User: How can a small helical protein grip a surface where greasy side chains lie among charged ones? The target is the bacterial ribonuclease VapC, and the binder has 66 residues.

Target: MSFVLDASVVVAWLLDDEDDPVARAVLERLASEAALVPQAWHVEVRSALLGAERRGRLQPAQADDCLGRARELPVQTDSSPDLDRAFALARARRLSVYDALYLELALRTGTPLATLDRALTGAARAESVGLVRGSTSPDSA

Starting binder: MKEKILKLLKEAKNGGFMSLAFKYIIKYVNLKKSGKLTDEKFEKLKKEFKKELKERKKEKKKKKKQ

A model of the two together, with the target as the first chain:
Amino acid sequence: MSFVLDASVVVAWLLDDEDDPVARAVLERLASEAALVPQAWHVEVRSALLGAERRGRLQPAQADDCLGRARELPVQTDSSPDLDRAFALARARRLSVYDALYLELALRTGTPLATLDRALTGAARAESVGLVRGSTSPDSA
Amino acid sequence: MKEKILKLLKEAKNGGFMSLAFKYIIKYVNLKKSGKLTDEKFEKLKKEFKKELKERKKEKKKKKKQ
């Protein structure tokens, strides 16, 4: 089983910003499922960490540590995006082209998408892409 | 083993230490994929996680007082 992993989820894990049920559910899935990412994911993670450093959220040593942890994450990087499809999706769903790459990957591979971005979540629903959902049931059987 | 790791990670997530949970799930996944995961190594990993969680909780309390 696999899922497409948005950089927003990884940044939430690294920065301890949110007690988000979706981020928690995705972390639990990593124990048994493969994470698929577009090539841009690697850039986005680095951009987010550097941004956090520049805003004073992270000291340089902390940002280096976060990057090291992100590098150790065993992701499968997509090498063959359909960029024209991603552009069309971005236009239709009012996403950035970068966000649309996640949607394109999920559509092409038939896999659910894990994201904390509301716009990408809405676009995934509009395209009938499955979403990794957080569990809010405390004692579900 | 999966159930035990998930309970351990829940303690970190409820305490606001997602980055620590992330560190240890990566270690777990890499051991499992390499075929090197044993009960002994899992217990060692669990002990290391609990020790670091305790240390981070102490540091968080110290910063809150300052």

Expert: It has to cover nonpolar surface while accommodating the charges nearby. At the start, the binder's second helix lays Phe22 against target Trp13, Leu14, Leu27, Arg69 and Leu73, while its first helix faces target Arg24 and Glu28. All structures and changes in binding discussed here are computed, and none is measured.

User: What happens with M18Q+F22M?

Expert: The pair is predicted to diminish binding. Binder Met18 has a backbone hydrogen bond with target Asp16, and Phe22 covers the nonpolar patch, but the variant cannot be placed reliably. Losing the ring may matter, though the two substitutions are not separated.

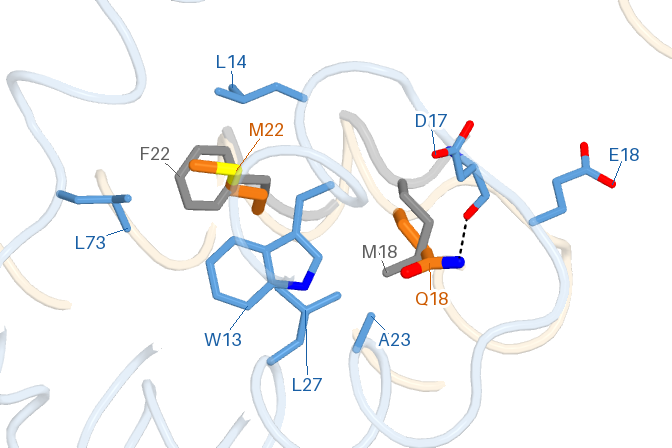
M18Q+F22M near target Trp13, Leu14, Leu27 and Leu73, with old side chains gray, new ones orange and target residues blue. Only one of the repeated predictions is pictured each time, with dashes for its possible hydrogen bonds; the text follows the consensus of the predictions, so the two can differ.

User: And Y28D?

Expert: It is computed to be unfavorable. Binder Tyr28 rests against target Ala31, and with aspartate the binding pose becomes uncertain. A short, charged side chain is plausibly a poor partner for alanine's methyl group.

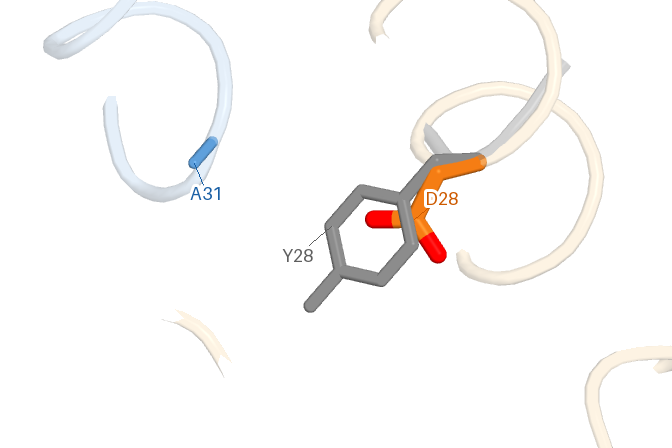
Y28D beside target Ala31.

User: What about F22M+V29F?

Expert: Predicted binding diminishes. Binder Phe22 gives up its ring, while Val29, which only grazes target Leu30, Ala31 and Pro74, becomes much bulkier. No dependable pose emerges, and either substitution could be responsible.

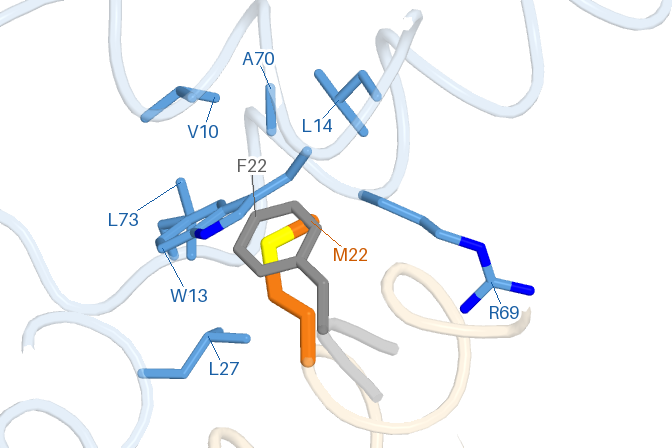
F22M amid target Trp13, Leu14, Leu27, Arg69 and Leu73.

User: Does N14D make a difference?

Expert: Predicted binding is essentially unchanged. Neither asparagine nor aspartate at this position in the binder's first helix keeps a steady contact with the target, so the starting design stays.

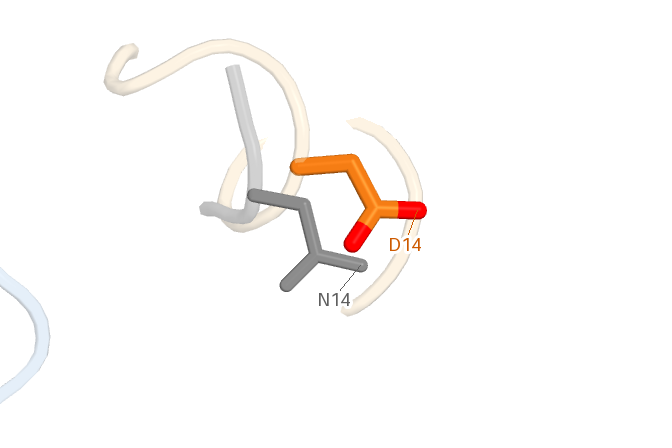
N14D, with the old binder laid onto the new pose and no target residue close enough to draw.

User: How does K23D fare?

Expert: It is computed to be about neutral. Binder Lys23 lies against the like-charged target Arg69, and aspartate turns that into a salt bridge. Competition from water may offset the attraction. The substitution is not kept.

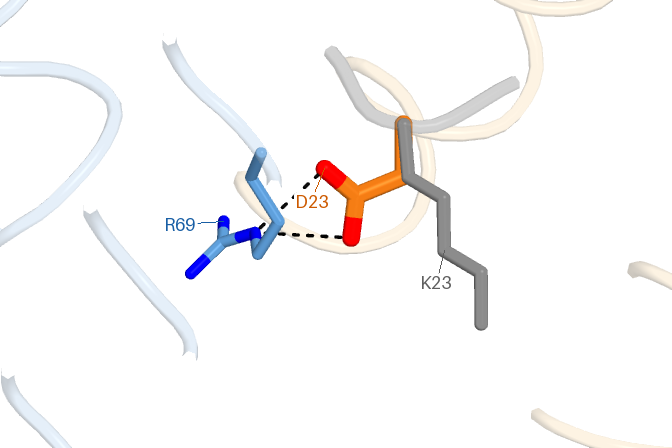
K23D beside target Arg69.

User: What does K13M do?

Expert: It is predicted to boost binding greatly. Binder Lys13 forms a salt bridge with target Glu28 but also sits near the positive Arg24. Methionine nestles against target Arg24, Leu27 and Glu28, with a backbone hydrogen bond to Arg24. Binder Asn14 now hydrogen bonds to Arg24 too, and Lys10 reaches Glu28. An uncharged chain probably suits the hydrocarbon stems of these target residues while relieving repulsion. This becomes the best design so far.

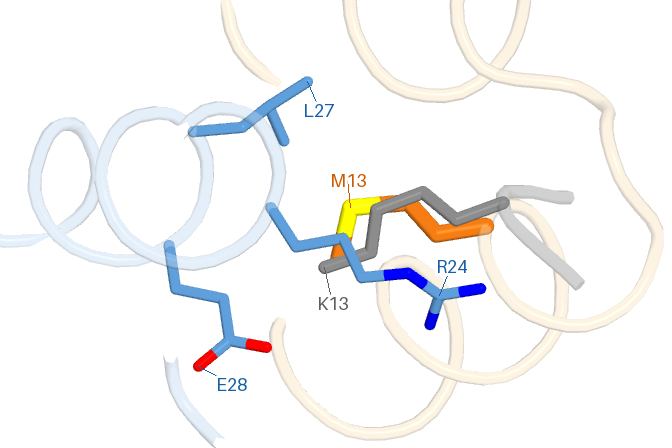
K13M against target Arg24, Leu27 and Glu28.

User: What comes of adding F17W+I26V?

Expert: Together they are computed to be favorable, and both carry forward. Binder position 17, in a loop, only brushes target Asp16 with either ring. In the second helix, Val26 keeps isoleucine's contacts with target Glu72 and Leu73 but loses Arg69, while Phe22 trades target Val10 for Ala70. The smaller residue may let the helix settle differently, but neither substitution can be credited alone.

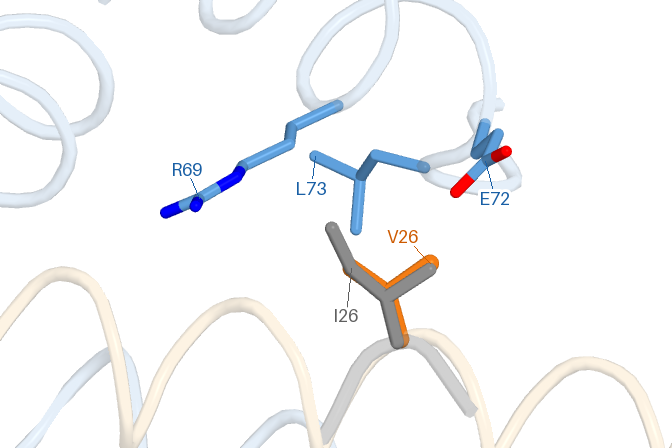
I26V near target Arg69, Glu72 and Leu73.

User: And K10P+V29L?

Expert: This trial is predicted to diminish binding. Binder Leu29 adds target Leu30 and Ala31 to valine's contact with Pro74. However, Pro10 loses lysine's contact with target Glu28, and binder Met13 loses its backbone hydrogen bond to target Arg24. Proline may distort the first helix, though leucine's own effect is unknown.

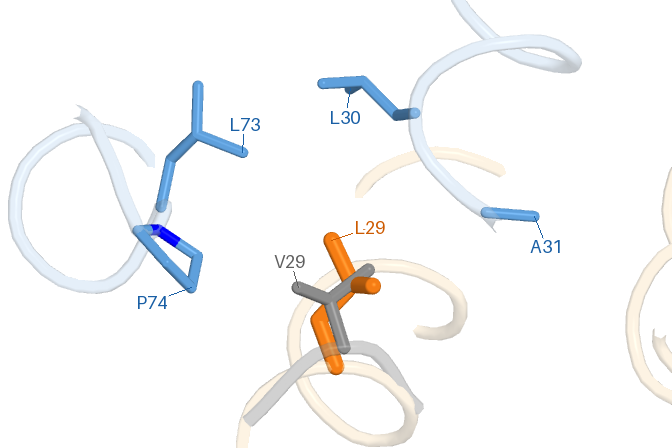
V29L near target Leu30, Ala31, Leu73 and Pro74.

User: How about F22W+I25F?

Expert: The computed effect is strongly unfavorable. In the best design so far, Phe22 touches target Trp13, Leu14, Arg69, Ala70 and Leu73, and Ile25 touches target Leu27, Leu30 and Ala31. Enlarging both leaves no trustworthy pose, perhaps because they crowd the interface.

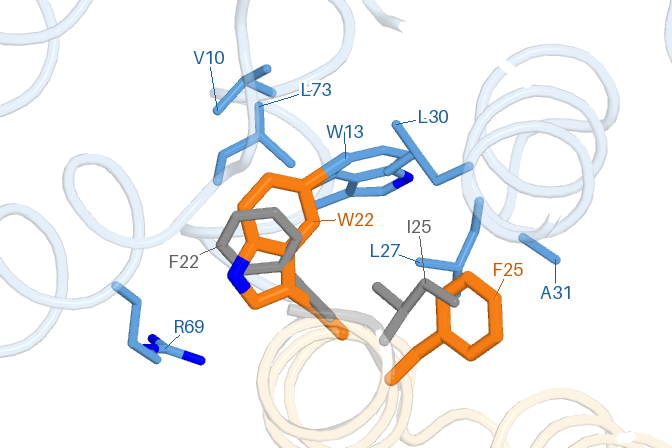
F22W+I25F among target Trp13, Leu27, Leu30, Ala31 and Leu73.

User: What is the result of F22I+Y28M?

Expert: Binding is predicted to diminish sharply. The binder loses both the ring on the nonpolar patch and the ring beside target Ala31, and its placement becomes uncertain. Both replacements are hydrophobic, which suggests that shape matters at one or both positions.

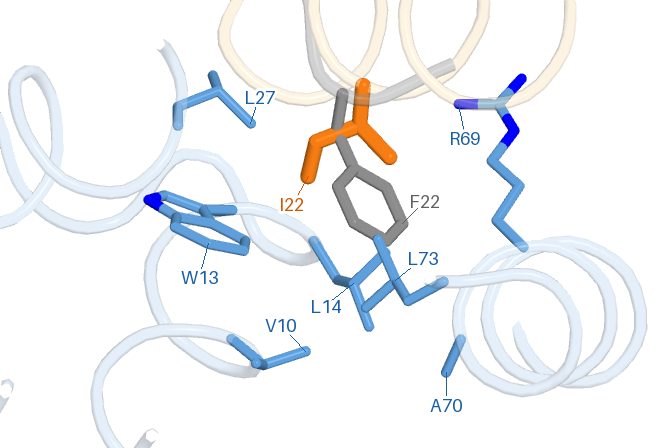
F22I amid target Trp13, Leu14, Leu27, Arg69 and Leu73.

User: And I25F+V26F?

Expert: That pair is computed to be highly unfavorable. Binder Ile25 fits against target Leu27, Leu30 and Ala31, and Val26 against target Glu72 and Leu73. With two rings in their place, no reliable complex is predicted, possibly for lack of room.

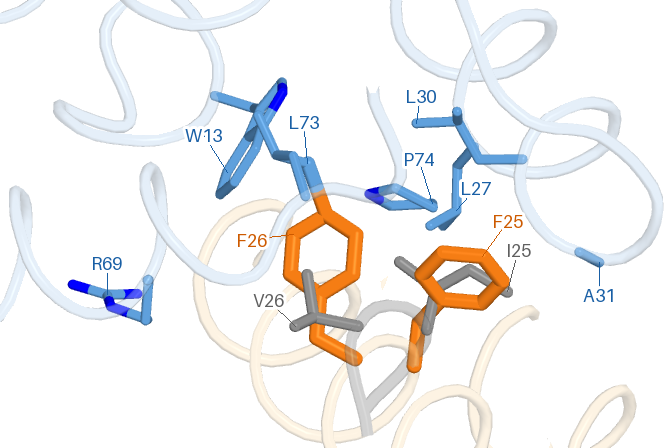
I25F+V26F near target Leu27, Leu30, Ala31, Leu73 and Pro74.

User: What does N14D do now that Met13 is present?

Expert: It again leaves predicted binding about level. Binder Asn14 already hydrogen bonds to target Arg24, and aspartate converts this to a salt bridge. Exchanging one polar interaction for another apparently gains little, so asparagine stays.

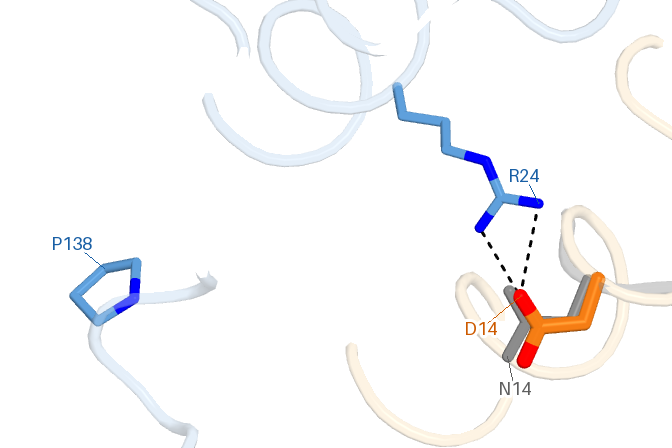
N14D near target Arg24 and Pro138.

User: What about F22L+Y28E?

Expert: It is predicted to diminish binding substantially. Binder Leu22 retains target Trp13, Leu14 and Leu73 and gains Leu27, but no longer reaches Arg69 or Ala70. Glu28 on the binder loses tyrosine's contact with target Ala31, and the first helix sheds contacts too. Leucine's different reach and the added charge could both contribute.

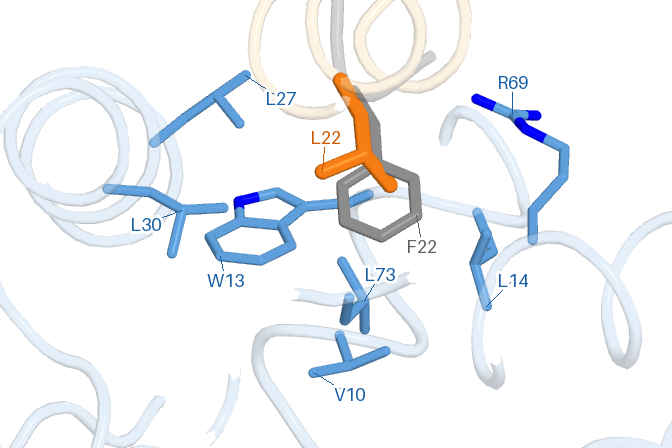
F22L amid target Trp13, Leu14, Leu27, Arg69 and Leu73.

User: How does Y28F turn out?

Expert: It is computed to be unfavorable. Binder Phe28 makes no lasting contact with target Ala31. Other contacts shift, with binder Met18 and Phe22 gaining target Leu27 while Leu9 loses it and Lys10 leaves target Glu28. Only a hydroxyl is removed, and it has no evident hydrogen bond to the target, so the contacts do not fully explain the preference for tyrosine.

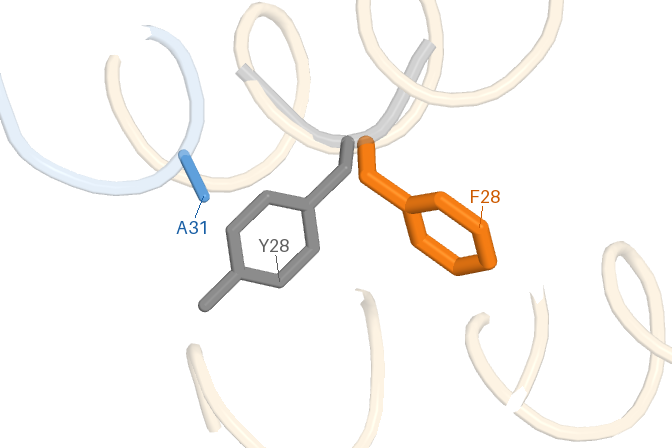
Y28F beside target Ala31.

User: And L9A?

Expert: This substitution is predicted to boost binding, giving a new best design so far. Binder Leu9 touches target Leu27, whereas alanine has no steady contact. Binder Met13 and Ala21 also leave Leu27, but Phe22 gains it, and Val29 gains target Ala31. Trimming the first helix may let the second sit better, although the contacts alone do not establish that.

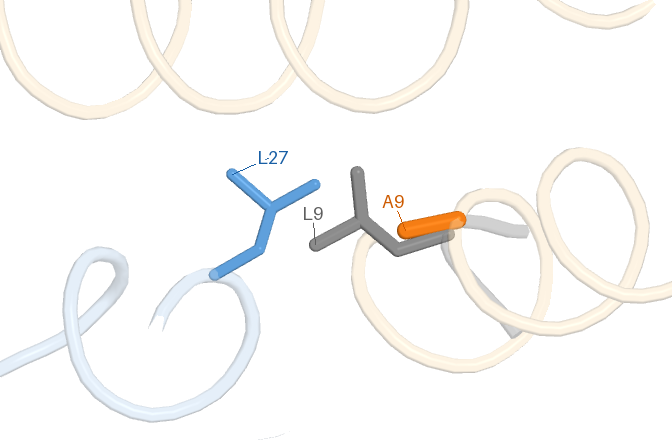
L9A near target Leu27.

User: What happens with M13K?

Expert: A strongly unfavorable change is computed, so methionine stays. Binder Met13 lies against target Arg24 and Glu28, with a backbone hydrogen bond to Arg24. Lysine loses all of this and merely skims target Asp19, while binder Lys2, Leu6 and Lys10 lose contacts with target Ala31 or Glu28. As with K13M, the likely explanation is that a neutral chain suits the spot beside Arg24 better than a positive one.

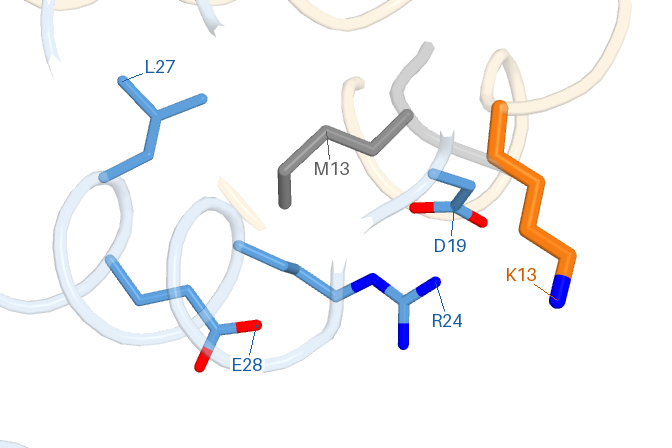
M13K near target Asp19, Arg24, Leu27 and Glu28.

User: Which design is best overall?

Expert: The one carrying L9A+K13M+F17W+I26V. It is predicted to bind far better than the start, with a confidently modelled interface.

Final binder: MKEKILKLAKEAMNGGWMSLAFKYIVKYVNLKKSGKLTDEKFEKLKKEFKKELKERKKEKKKKKKQ

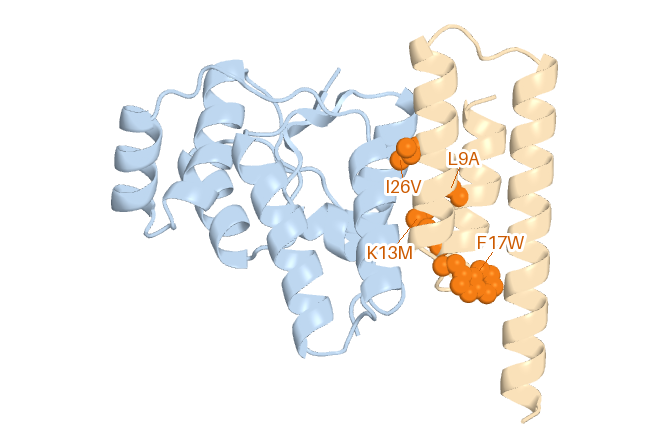
The final complex, with the target pale blue, the binder pale orange and side chains that differ from the start as orange spheres.

User: So what does this target want from a binder?

Expert: The predictions favor methionine over lysine at binder position 13, against target Arg24 and Glu28, and alanine over leucine at position 9. On the second helix, they favor Phe22 over target Trp13, Leu14, Leu27, Arg69 and Leu73, with compact branched residues nearby: Ile25 against target Leu27, Leu30 and Ala31, and Val26 against target Glu72 and Leu73. Those three positions are changed only in paired substitutions, so their individual requirements are less certain, as is the value of Trp17. Tyrosine is preferred at binder position 28, even though it has no steady target contact in the final model.

Hydrogen bonds complete the interface, from binder Asn14 to target Arg24, Met18 and Ser19 to target Asp16, and Asn30 and Lys32 to the target backbone. New salt bridges from binder positions 14 and 23 bring no clear predicted gain. The predictions argue against a positive charge at 13 and an acid at 28 and, more tentatively, against replacing Phe22, putting rings at 25 and 26, or placing proline in the first helix.